Scientist: The target is UPF0102 protein SAMN02745168_0660, from Eubacteriales: MNKKLAGRWGEAQTAAWLRDRGWEILGANYRTRFGEVDLIASDGKFIAFVEVKLRKSAAFASAAEAVDRRKQARIRTCAELYLSVNDCSLQPRFDVAELYGEGPGTPCTIRYIEDAF

The starting binder is a nanobody, numbered sequentially along its chain: EVQLVESGGGVVQPGRSLRLSCAASGFTISDYSMHWVRQAPGKGLEWIGNIYQAGFTKYNPSLKSLVTISRDDSTNTLYLQMNSLRAEDTAIYYCARPPPGSLGNGNPDDLAYWGKGTLVTVSS

Computed backbone of the complex, before any changes:
């Protein structure tokens, strides 16, 4: 499975998980010259900019700390651009979804970390 | 100690322009989303706009053609440029900052640190 297919699978699983919990998906793979945000979602109070991480084991239980500061800054800059060009008054939040599984056609579990950074 | 001090208010004739300043101390202004809010006599707080850490700006749609927000990182100062002023622009103007880690969202209730305000009166 190439990285793009695994990444798309992880994003789709996370989007479904969020929808099951009442979130609306506002965007996916929001790309700018500053970087990319995997998912943008809203529950009517928050607008969450979500980084999706695909993991093979729970050995790295603190995935939020594993999003390096450079990537955090790029995600924040993308979020600022999104918020500046869209008419949105929801409270911004940066979340991490860790998916544990082998890929499409296999079970996966999601550890969702609100306010990860 | 976080402090915000607005200046540049006063009496101005309709149709004129005015630039307000907000001097920040106790923090680096470019590390936060910085906001302008106003309150006209007898009215509630009205969010004007903000400038994000990366320099993108967002404005209240009803005011976007009248205002420009900028900052000068070397002097740690936030600015509000107002053009074509009208009587309804008479208000106390505040600069404000959200809590650490927050961007704010156009809701003044989410802003944690406020200046004392500067009064702008638009009058002939």
């Amino acid at each position: 499975m190439n990285k793009k297919l695994a990444g798309r699978w992880g994003e789709a699983q996370t989007a479904a998980w969020l929808r099951d919990r009442g979130w609306e998906i506002l965007g996916a793979n929001y790309r700018t010259r500053f970087g990319e945000v995997d998912l943008i979602a809203s529950d009517g109070k928050f607008i969450a900019f979500v980084e999706v991480k695909l993991r093979k084991s729970a050995a790295f239980a603190s995935a939020a700390e594993a999003v390096d500061r450079r990537k955090q800054a790029r995600i924040r800059t993308c979020a600022e651009l999104y918020l500046s060009v869209n008419d949105c008054s929801l409270q911004p939040r940066f979340d991490v979804a860790e998916l544990y599984g082998e890929g499409p056609g296999t079970p996966c579990t999601i550890r969702y970390i609100e306010d990860a950074f | 100690e976080v402090q915000l001090v607005e200046s540049g208010g006063g009496v101005v004739q309709p149709g004129r322009s005015l630039r307000l300043s907000c001097a920040a101390s106790g923090f680096t202004i470019s590390d936060y989303s910085m906001h302008w809010v106003r309150q006209a006599p007898g009215k509630g707080l009205e969010w004007i706009g903000n400038i994000y850490q990366a320099g993108f700006t967002k404005y209240n749609p009803s005011l976007k053609s009248l205002v420009t927000i900028s900052r000068d990182d070397s002097t740690n100062t936030l600015y509000l440029q107002m053009n074509s002023l009208r009587a309804e622009d008479t208000a106390i103007y505040y600069c404000a900052r959200p809590p650490p880690g927050s961007l704010g969202n156009g809701n003044p209730d989410d802003l944690a640190y406020w200046g004392k305000g500067t009064l702008v009166t638009v009058s002939s």

How does it sit?

Colleague: All the structures and outcomes here are computed predictions, untested by experiment. In binder loop CDR2, Tyr52 rests on a target helix at Glu80, Leu83 and Ser84, while Phe56 meets target Phe34, Thr77, Glu80 and Leu81. Binder Ala54 and Lys58 add hydrogen bonds. In CDR3, Leu103 lies against target Glu80, Pro92 and Phe94, and Asn105 hydrogen-bonds to the target's Ser89 backbone. This design is our reference until another outperforms it.

Scientist: What does Tyr52→Phe + Phe56→Leu do?

Colleague: Predicted binding is greatly reduced. Binder Phe52 keeps the tyrosine's contacts, but Leu56 retains only target Leu81. Losing the broad ring at position 56 is the likelier cause.

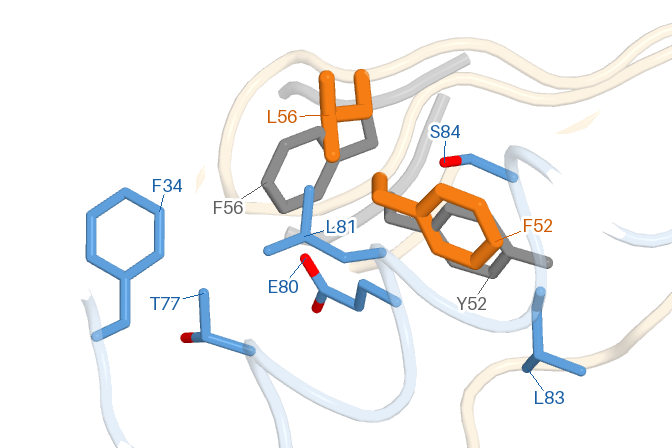
Tyr52→Phe + Phe56→Leu near target Phe34, Glu80 and Leu81, with old side chains gray, new ones orange and target residues blue. These views use one predicted model apiece and draw its polar contacts as dashes; only those that persist from model to model count as bonds in the text.

Scientist: And Gln53→Arg + Phe56→Met?

Colleague: It comes out behind in the prediction. Binder Arg53 turns a glancing contact into a salt bridge with target Glu80, but Met56 loses target Phe34 and Thr77. A flexible chain may substitute poorly for a flat ring.

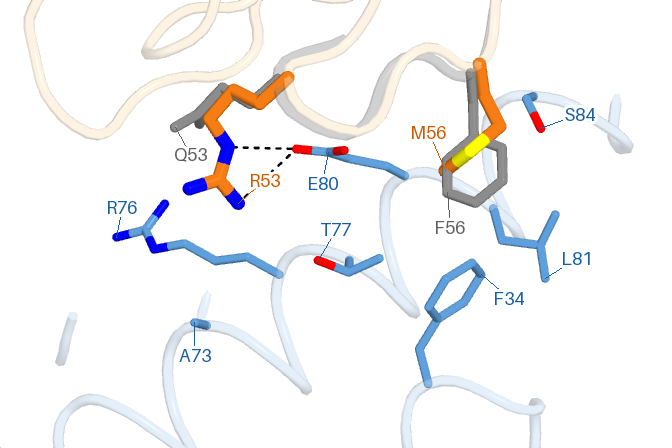
Gln53→Arg + Phe56→Met near target Phe34, Arg76 and Glu80.

Scientist: What about Gln53→Asn + Ala54→Lys + Gly101→Glu?

Colleague: The calculation strongly disfavors it. In the reference, these small or neutral residues sit by target Arg76 and Glu80. Added bulk and charge may fit poorly, but there is no reliable pose to show it.

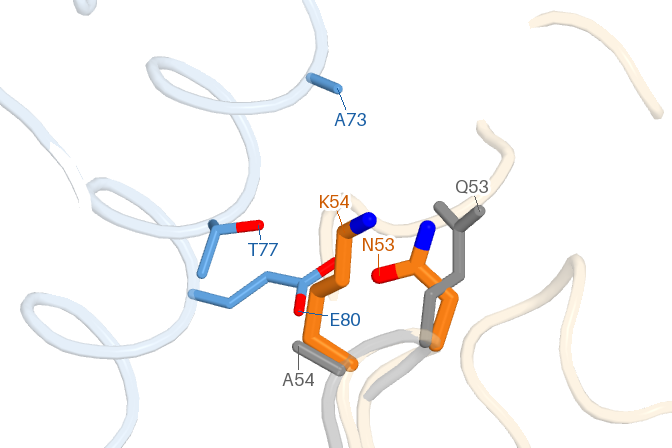
Gln53→Asn + Ala54→Lys overlaid on the reference pose, near target Thr77 and Glu80.

Scientist: Tyr52→Asn + Gly101→Ala + Gly104→Ser?

Colleague: This design underperforms badly in silico, and its placement is uncertain. It removes a ring from the target helix and two flexible glycines from CDR3; either loss could matter.

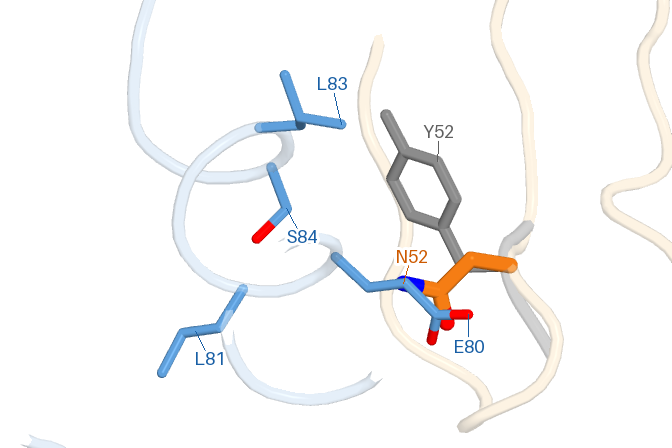
Tyr52→Asn overlaid on the reference pose, near target Glu80, Leu83 and Ser84.

Scientist: How does Tyr52→Phe + Asn105→Tyr + Asp109→Lys fare?

Colleague: Predicted binding is essentially unchanged, so the reference stays. Binder Phe52 packs as before, and position 109 makes no lasting contact. Hydrogen bonds to target Ser89 and Cys88 disappear, perhaps offset by the new tyrosine lying against target Pro92.

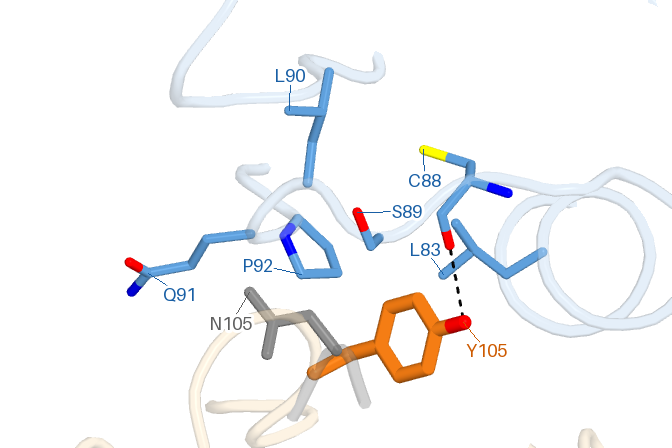
Asn105→Tyr near target Ser89 and Pro92.

Scientist: And Gln53→Ala + Asp110→Tyr?

Colleague: It comes out ahead in the prediction and becomes the reference. Binder Ala53 grazes target Glu80, as the glutamine does, and Tyr110 newly brushes target Gln91. Such faint contacts don't explain the gain.

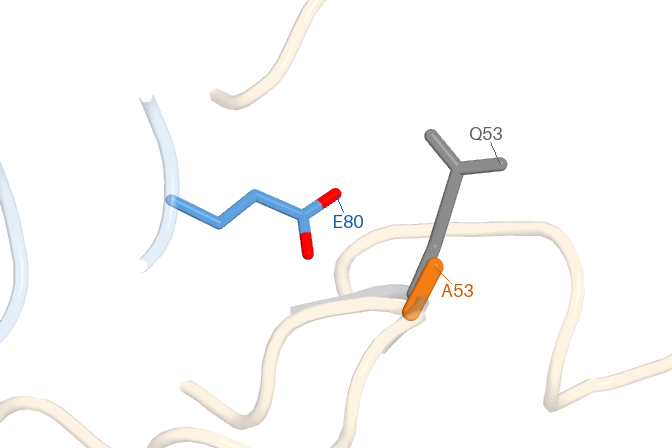
Gln53→Ala beside target Glu80.

Scientist: What happens with Tyr52→Phe + Leu103→Phe?

Colleague: The pair is predicted to destabilize the complex. Both new rings reach target Leu83, and binder Phe103 also meets target Ala79. Despite the added contact, a rigid ring may suit that spot less well than branched leucine.

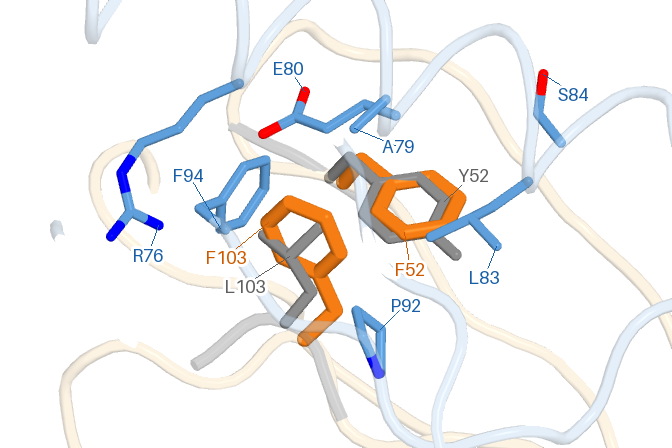
Tyr52→Phe + Leu103→Phe near target Ala79, Leu83 and Phe94.

Scientist: Ala53→Asn + Phe56→His?

Colleague: It falls far behind in the prediction, with no dependable pose. Histidine is smaller and more polar than phenylalanine, so it may cover the target's hydrophobic Phe34 and Leu81 poorly, though the asparagine could contribute.

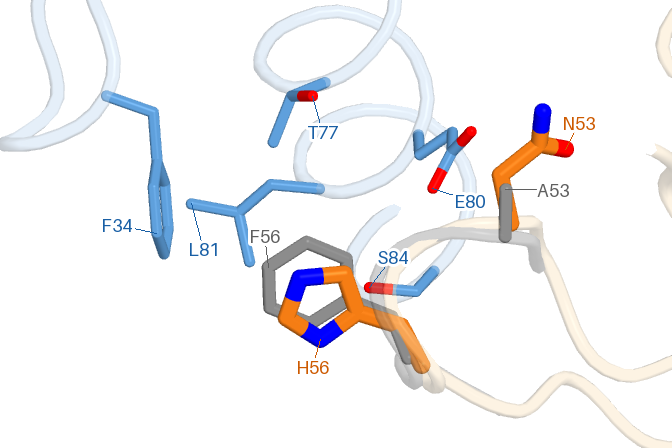
Ala53→Asn + Phe56→His overlaid on the reference pose, near target Phe34, Glu80 and Leu81.

Scientist: How about Ser102→Arg + Pro108→Val?

Colleague: Predicted binding is improved, and both mutations join the reference. Where the serine only skims target Gln91, the long, positive arginine forms a salt bridge with target Asp115. That plausibly helps, although binder Val108, with no stable target contact, might alter the loop's shape.

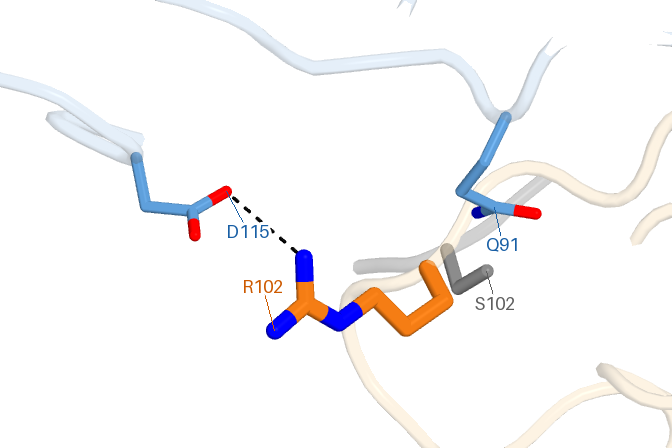
Ser102→Arg near target Gln91 and Asp115.

Scientist: And Leu103→Trp + Tyr110→Thr?

Colleague: It is heavily disfavored by the calculation. The tryptophan reaches target Ala79, but the binder's backbone hydrogen bonds to target Gln91 and Arg76 vanish, suggesting that bulk displaces the loop. The short threonine also gives up most of the tyrosine's contact with target Gln91.

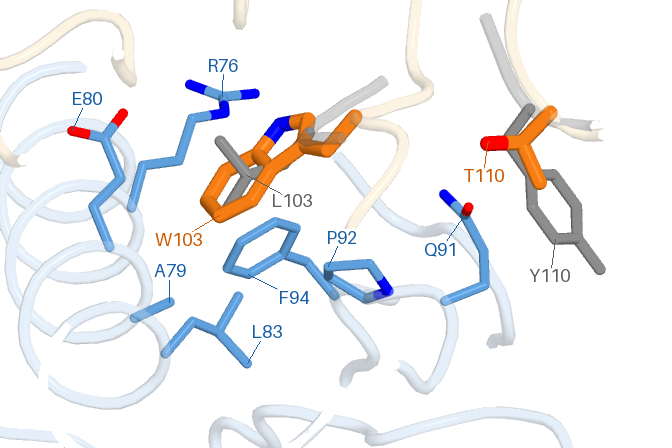
Leu103→Trp + Tyr110→Thr near target Arg76, Gln91 and Phe94.

Scientist: What does Tyr32→Gly + Tyr52→Phe + Leu111→Phe give?

Colleague: It outperforms the reference in silico and replaces it. Binder Phe52 keeps the same helix contacts without the hydroxyl, and the binder's Ala53 backbone gains a hydrogen bond to target Glu80. Binder positions 32 and 111 make no persistent target contact, so the benefit may be indirect, and no single mutation can be credited.

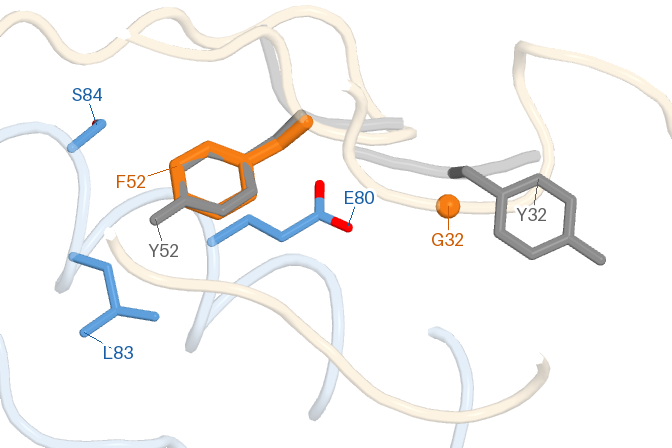
Tyr32→Gly + Tyr52→Phe, shown with target Glu80, Leu83 and Ser84.

Scientist: Arg102→Ser + Val108→Thr + Tyr110→Gly?

Colleague: Predicted binding is reduced. The salt bridge to target Asp115 and the ring against target Gln91 are gone, and binder Ala53 and Leu103 lose their backbone hydrogen bonds. The replaced side chains may help seat the wider interface.

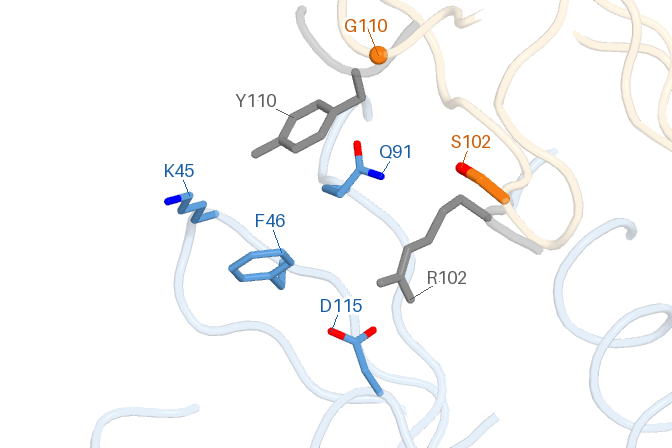
Arg102→Ser + Tyr110→Gly near target Gln91 and Asp115.

Scientist: What about Ala53→Glu + Leu103→Phe + Tyr110→Gly?

Colleague: This is predicted to destabilize the complex severely. Binder Glu53 pairs with target Arg76 but also approaches target Glu80, probably causing repulsion. The phenylalanine adds contact with target Arg76, while the glycine abandons target Gln91 and CDR2 loses some helix contacts.

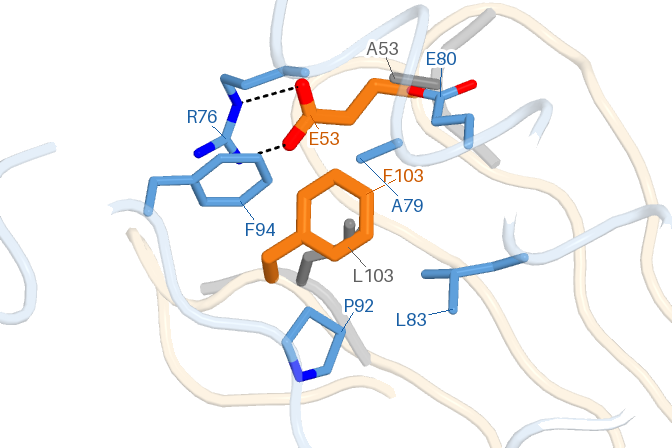
Ala53→Glu + Leu103→Phe near target Arg76, Glu80 and Phe94.

Scientist: And Phe52→Thr + Lys58→Ile?

Colleague: It greatly underperforms in silico and has no trustworthy pose. Threonine probably cannot cover the helix as a ring does, and isoleucine lacks the amino group that hydrogen-bonds to the target backbone at Leu83 and Cys88.

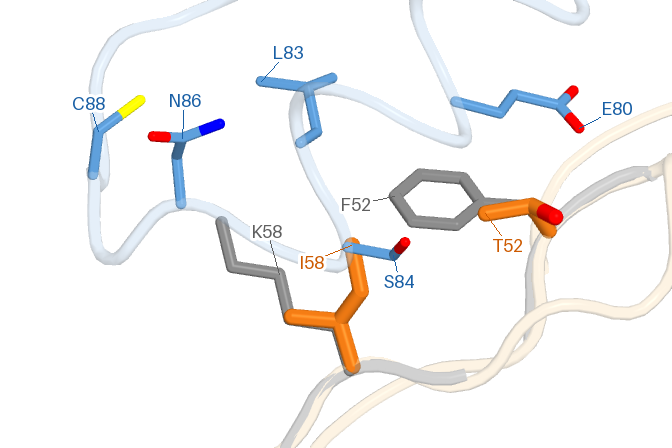
Phe52→Thr + Lys58→Ile overlaid on the reference pose, near target Leu83, Ser84 and Cys88.

Scientist: How does Phe56→Trp + Arg102→Ile compare?

Colleague: It comes out about level in the prediction, leaving the reference in place. Tryptophan keeps the phenylalanine's partners and adds target Ser84, while isoleucine loses the bridge to target Asp115. Either the effects cancel or neither matters much.

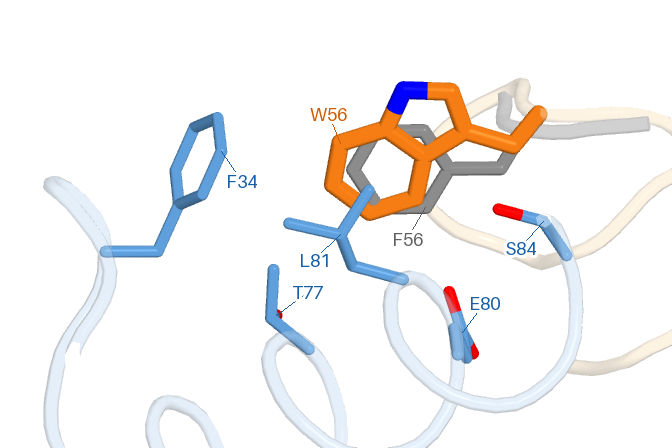
Phe56→Trp near target Phe34, Leu81 and Ser84.

Scientist: Arg102→Ser + Asn105→His + Tyr110→Gly?

Colleague: Predicted binding is sharply reduced. The reference's Asn105 hydrogen-bonds to the target backbone at Cys88 and Leu90, whereas histidine merely rests against target Leu90 and Gln91. That probably compounds the loss of the arginine's salt bridge and the tyrosine's packing.

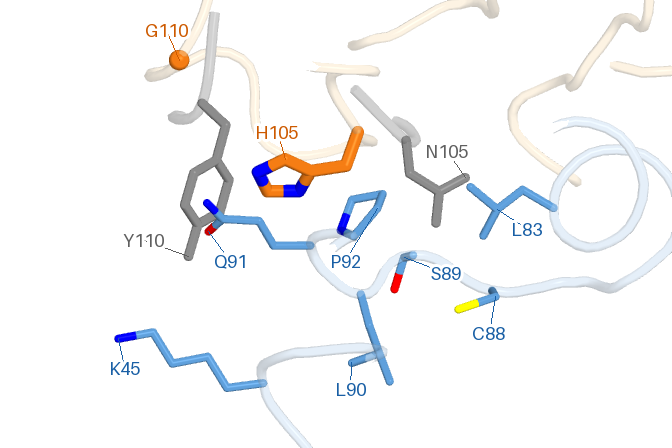
Asn105→His + Tyr110→Gly near target Cys88, Leu90 and Gln91.

Scientist: What happens with Phe56→Lys + Thr57→Leu?

Colleague: The calculation disfavors it by a wide margin. Binder Lys56 keeps only target Leu81, while position 57 still just grazes target Ser84. A charged, flexible chain seems ill suited to this partly hydrophobic patch.

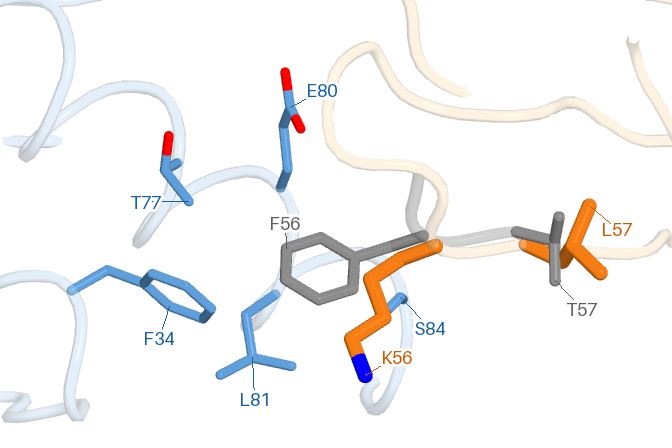
Phe56→Lys + Thr57→Leu near target Phe34, Leu81 and Ser84.

Scientist: And Gly101→Arg + Leu103→Trp?

Colleague: It comes out far behind in the prediction and cannot be placed reliably. In the reference, these positions make backbone hydrogen bonds to target Arg76 and Gln91, a close approach that bulky side chains may prevent.

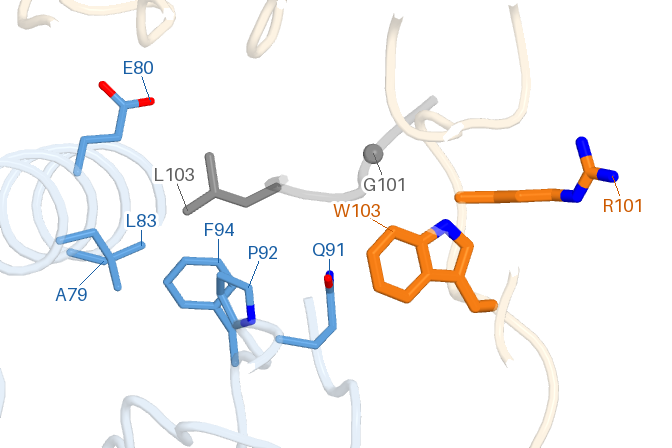
Gly101→Arg + Leu103→Trp overlaid on the reference pose, near target Gln91, Pro92 and Phe94.

Scientist: Which design is best overall?

Colleague: The one carrying Tyr32→Gly + Tyr52→Phe + Gln53→Ala + Ser102→Arg + Pro108→Val + Asp110→Tyr + Leu111→Phe. It far outperforms the start in silico, with a confidently predicted interface.

Its sequence is: EVQLVESGGGVVQPGRSLRLSCAASGFTISDGSMHWVRQAPGKGLEWIGNIFAAGFTKYNPSLKSLVTISRDDSTNTLYLQMNSLRAEDTAIYYCARPPPGRLGNGNVDYFAYWGKGTLVTVSS

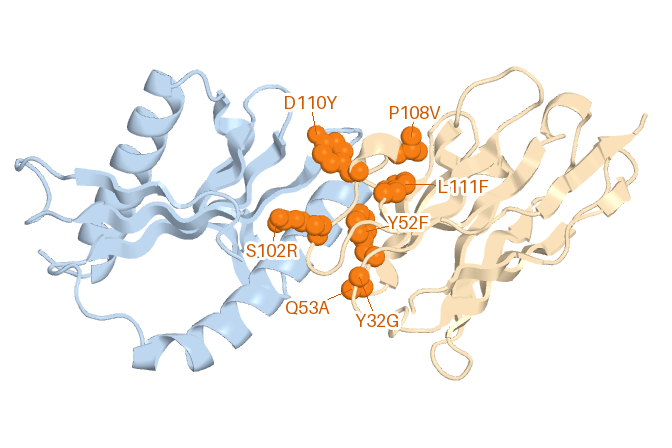
The final complex, with the target pale blue, the binder pale orange and side chains differing from the start as orange spheres.

Scientist: So what does this target want from a binder?

Colleague: The predictions favor aromatic rings against the target helix: phenylalanine or tyrosine at binder position 52, and phenylalanine or possibly tryptophan at 56. Nearby, the binder's small Ala53 and Ala54 offer their backbones to target Glu80, and its Lys58 hydrogen-bonds to the target backbone.

In CDR3, they favor Gly101 beside target Arg76, Leu103 against target Leu83, Pro92 and Phe94, and Asn105 for hydrogen bonds to the target backbone. Binder Arg102 and Tyr110 extend the interface to target Asp115 and Gln91, though the salt bridge appears dispensable.

The calculations argue against small polar residues at binder position 52, nonaromatic residues or histidine at 56, an acid at 53, and aromatic bulk at 103. Because every design combines mutations, these preferences for single positions remain inferences.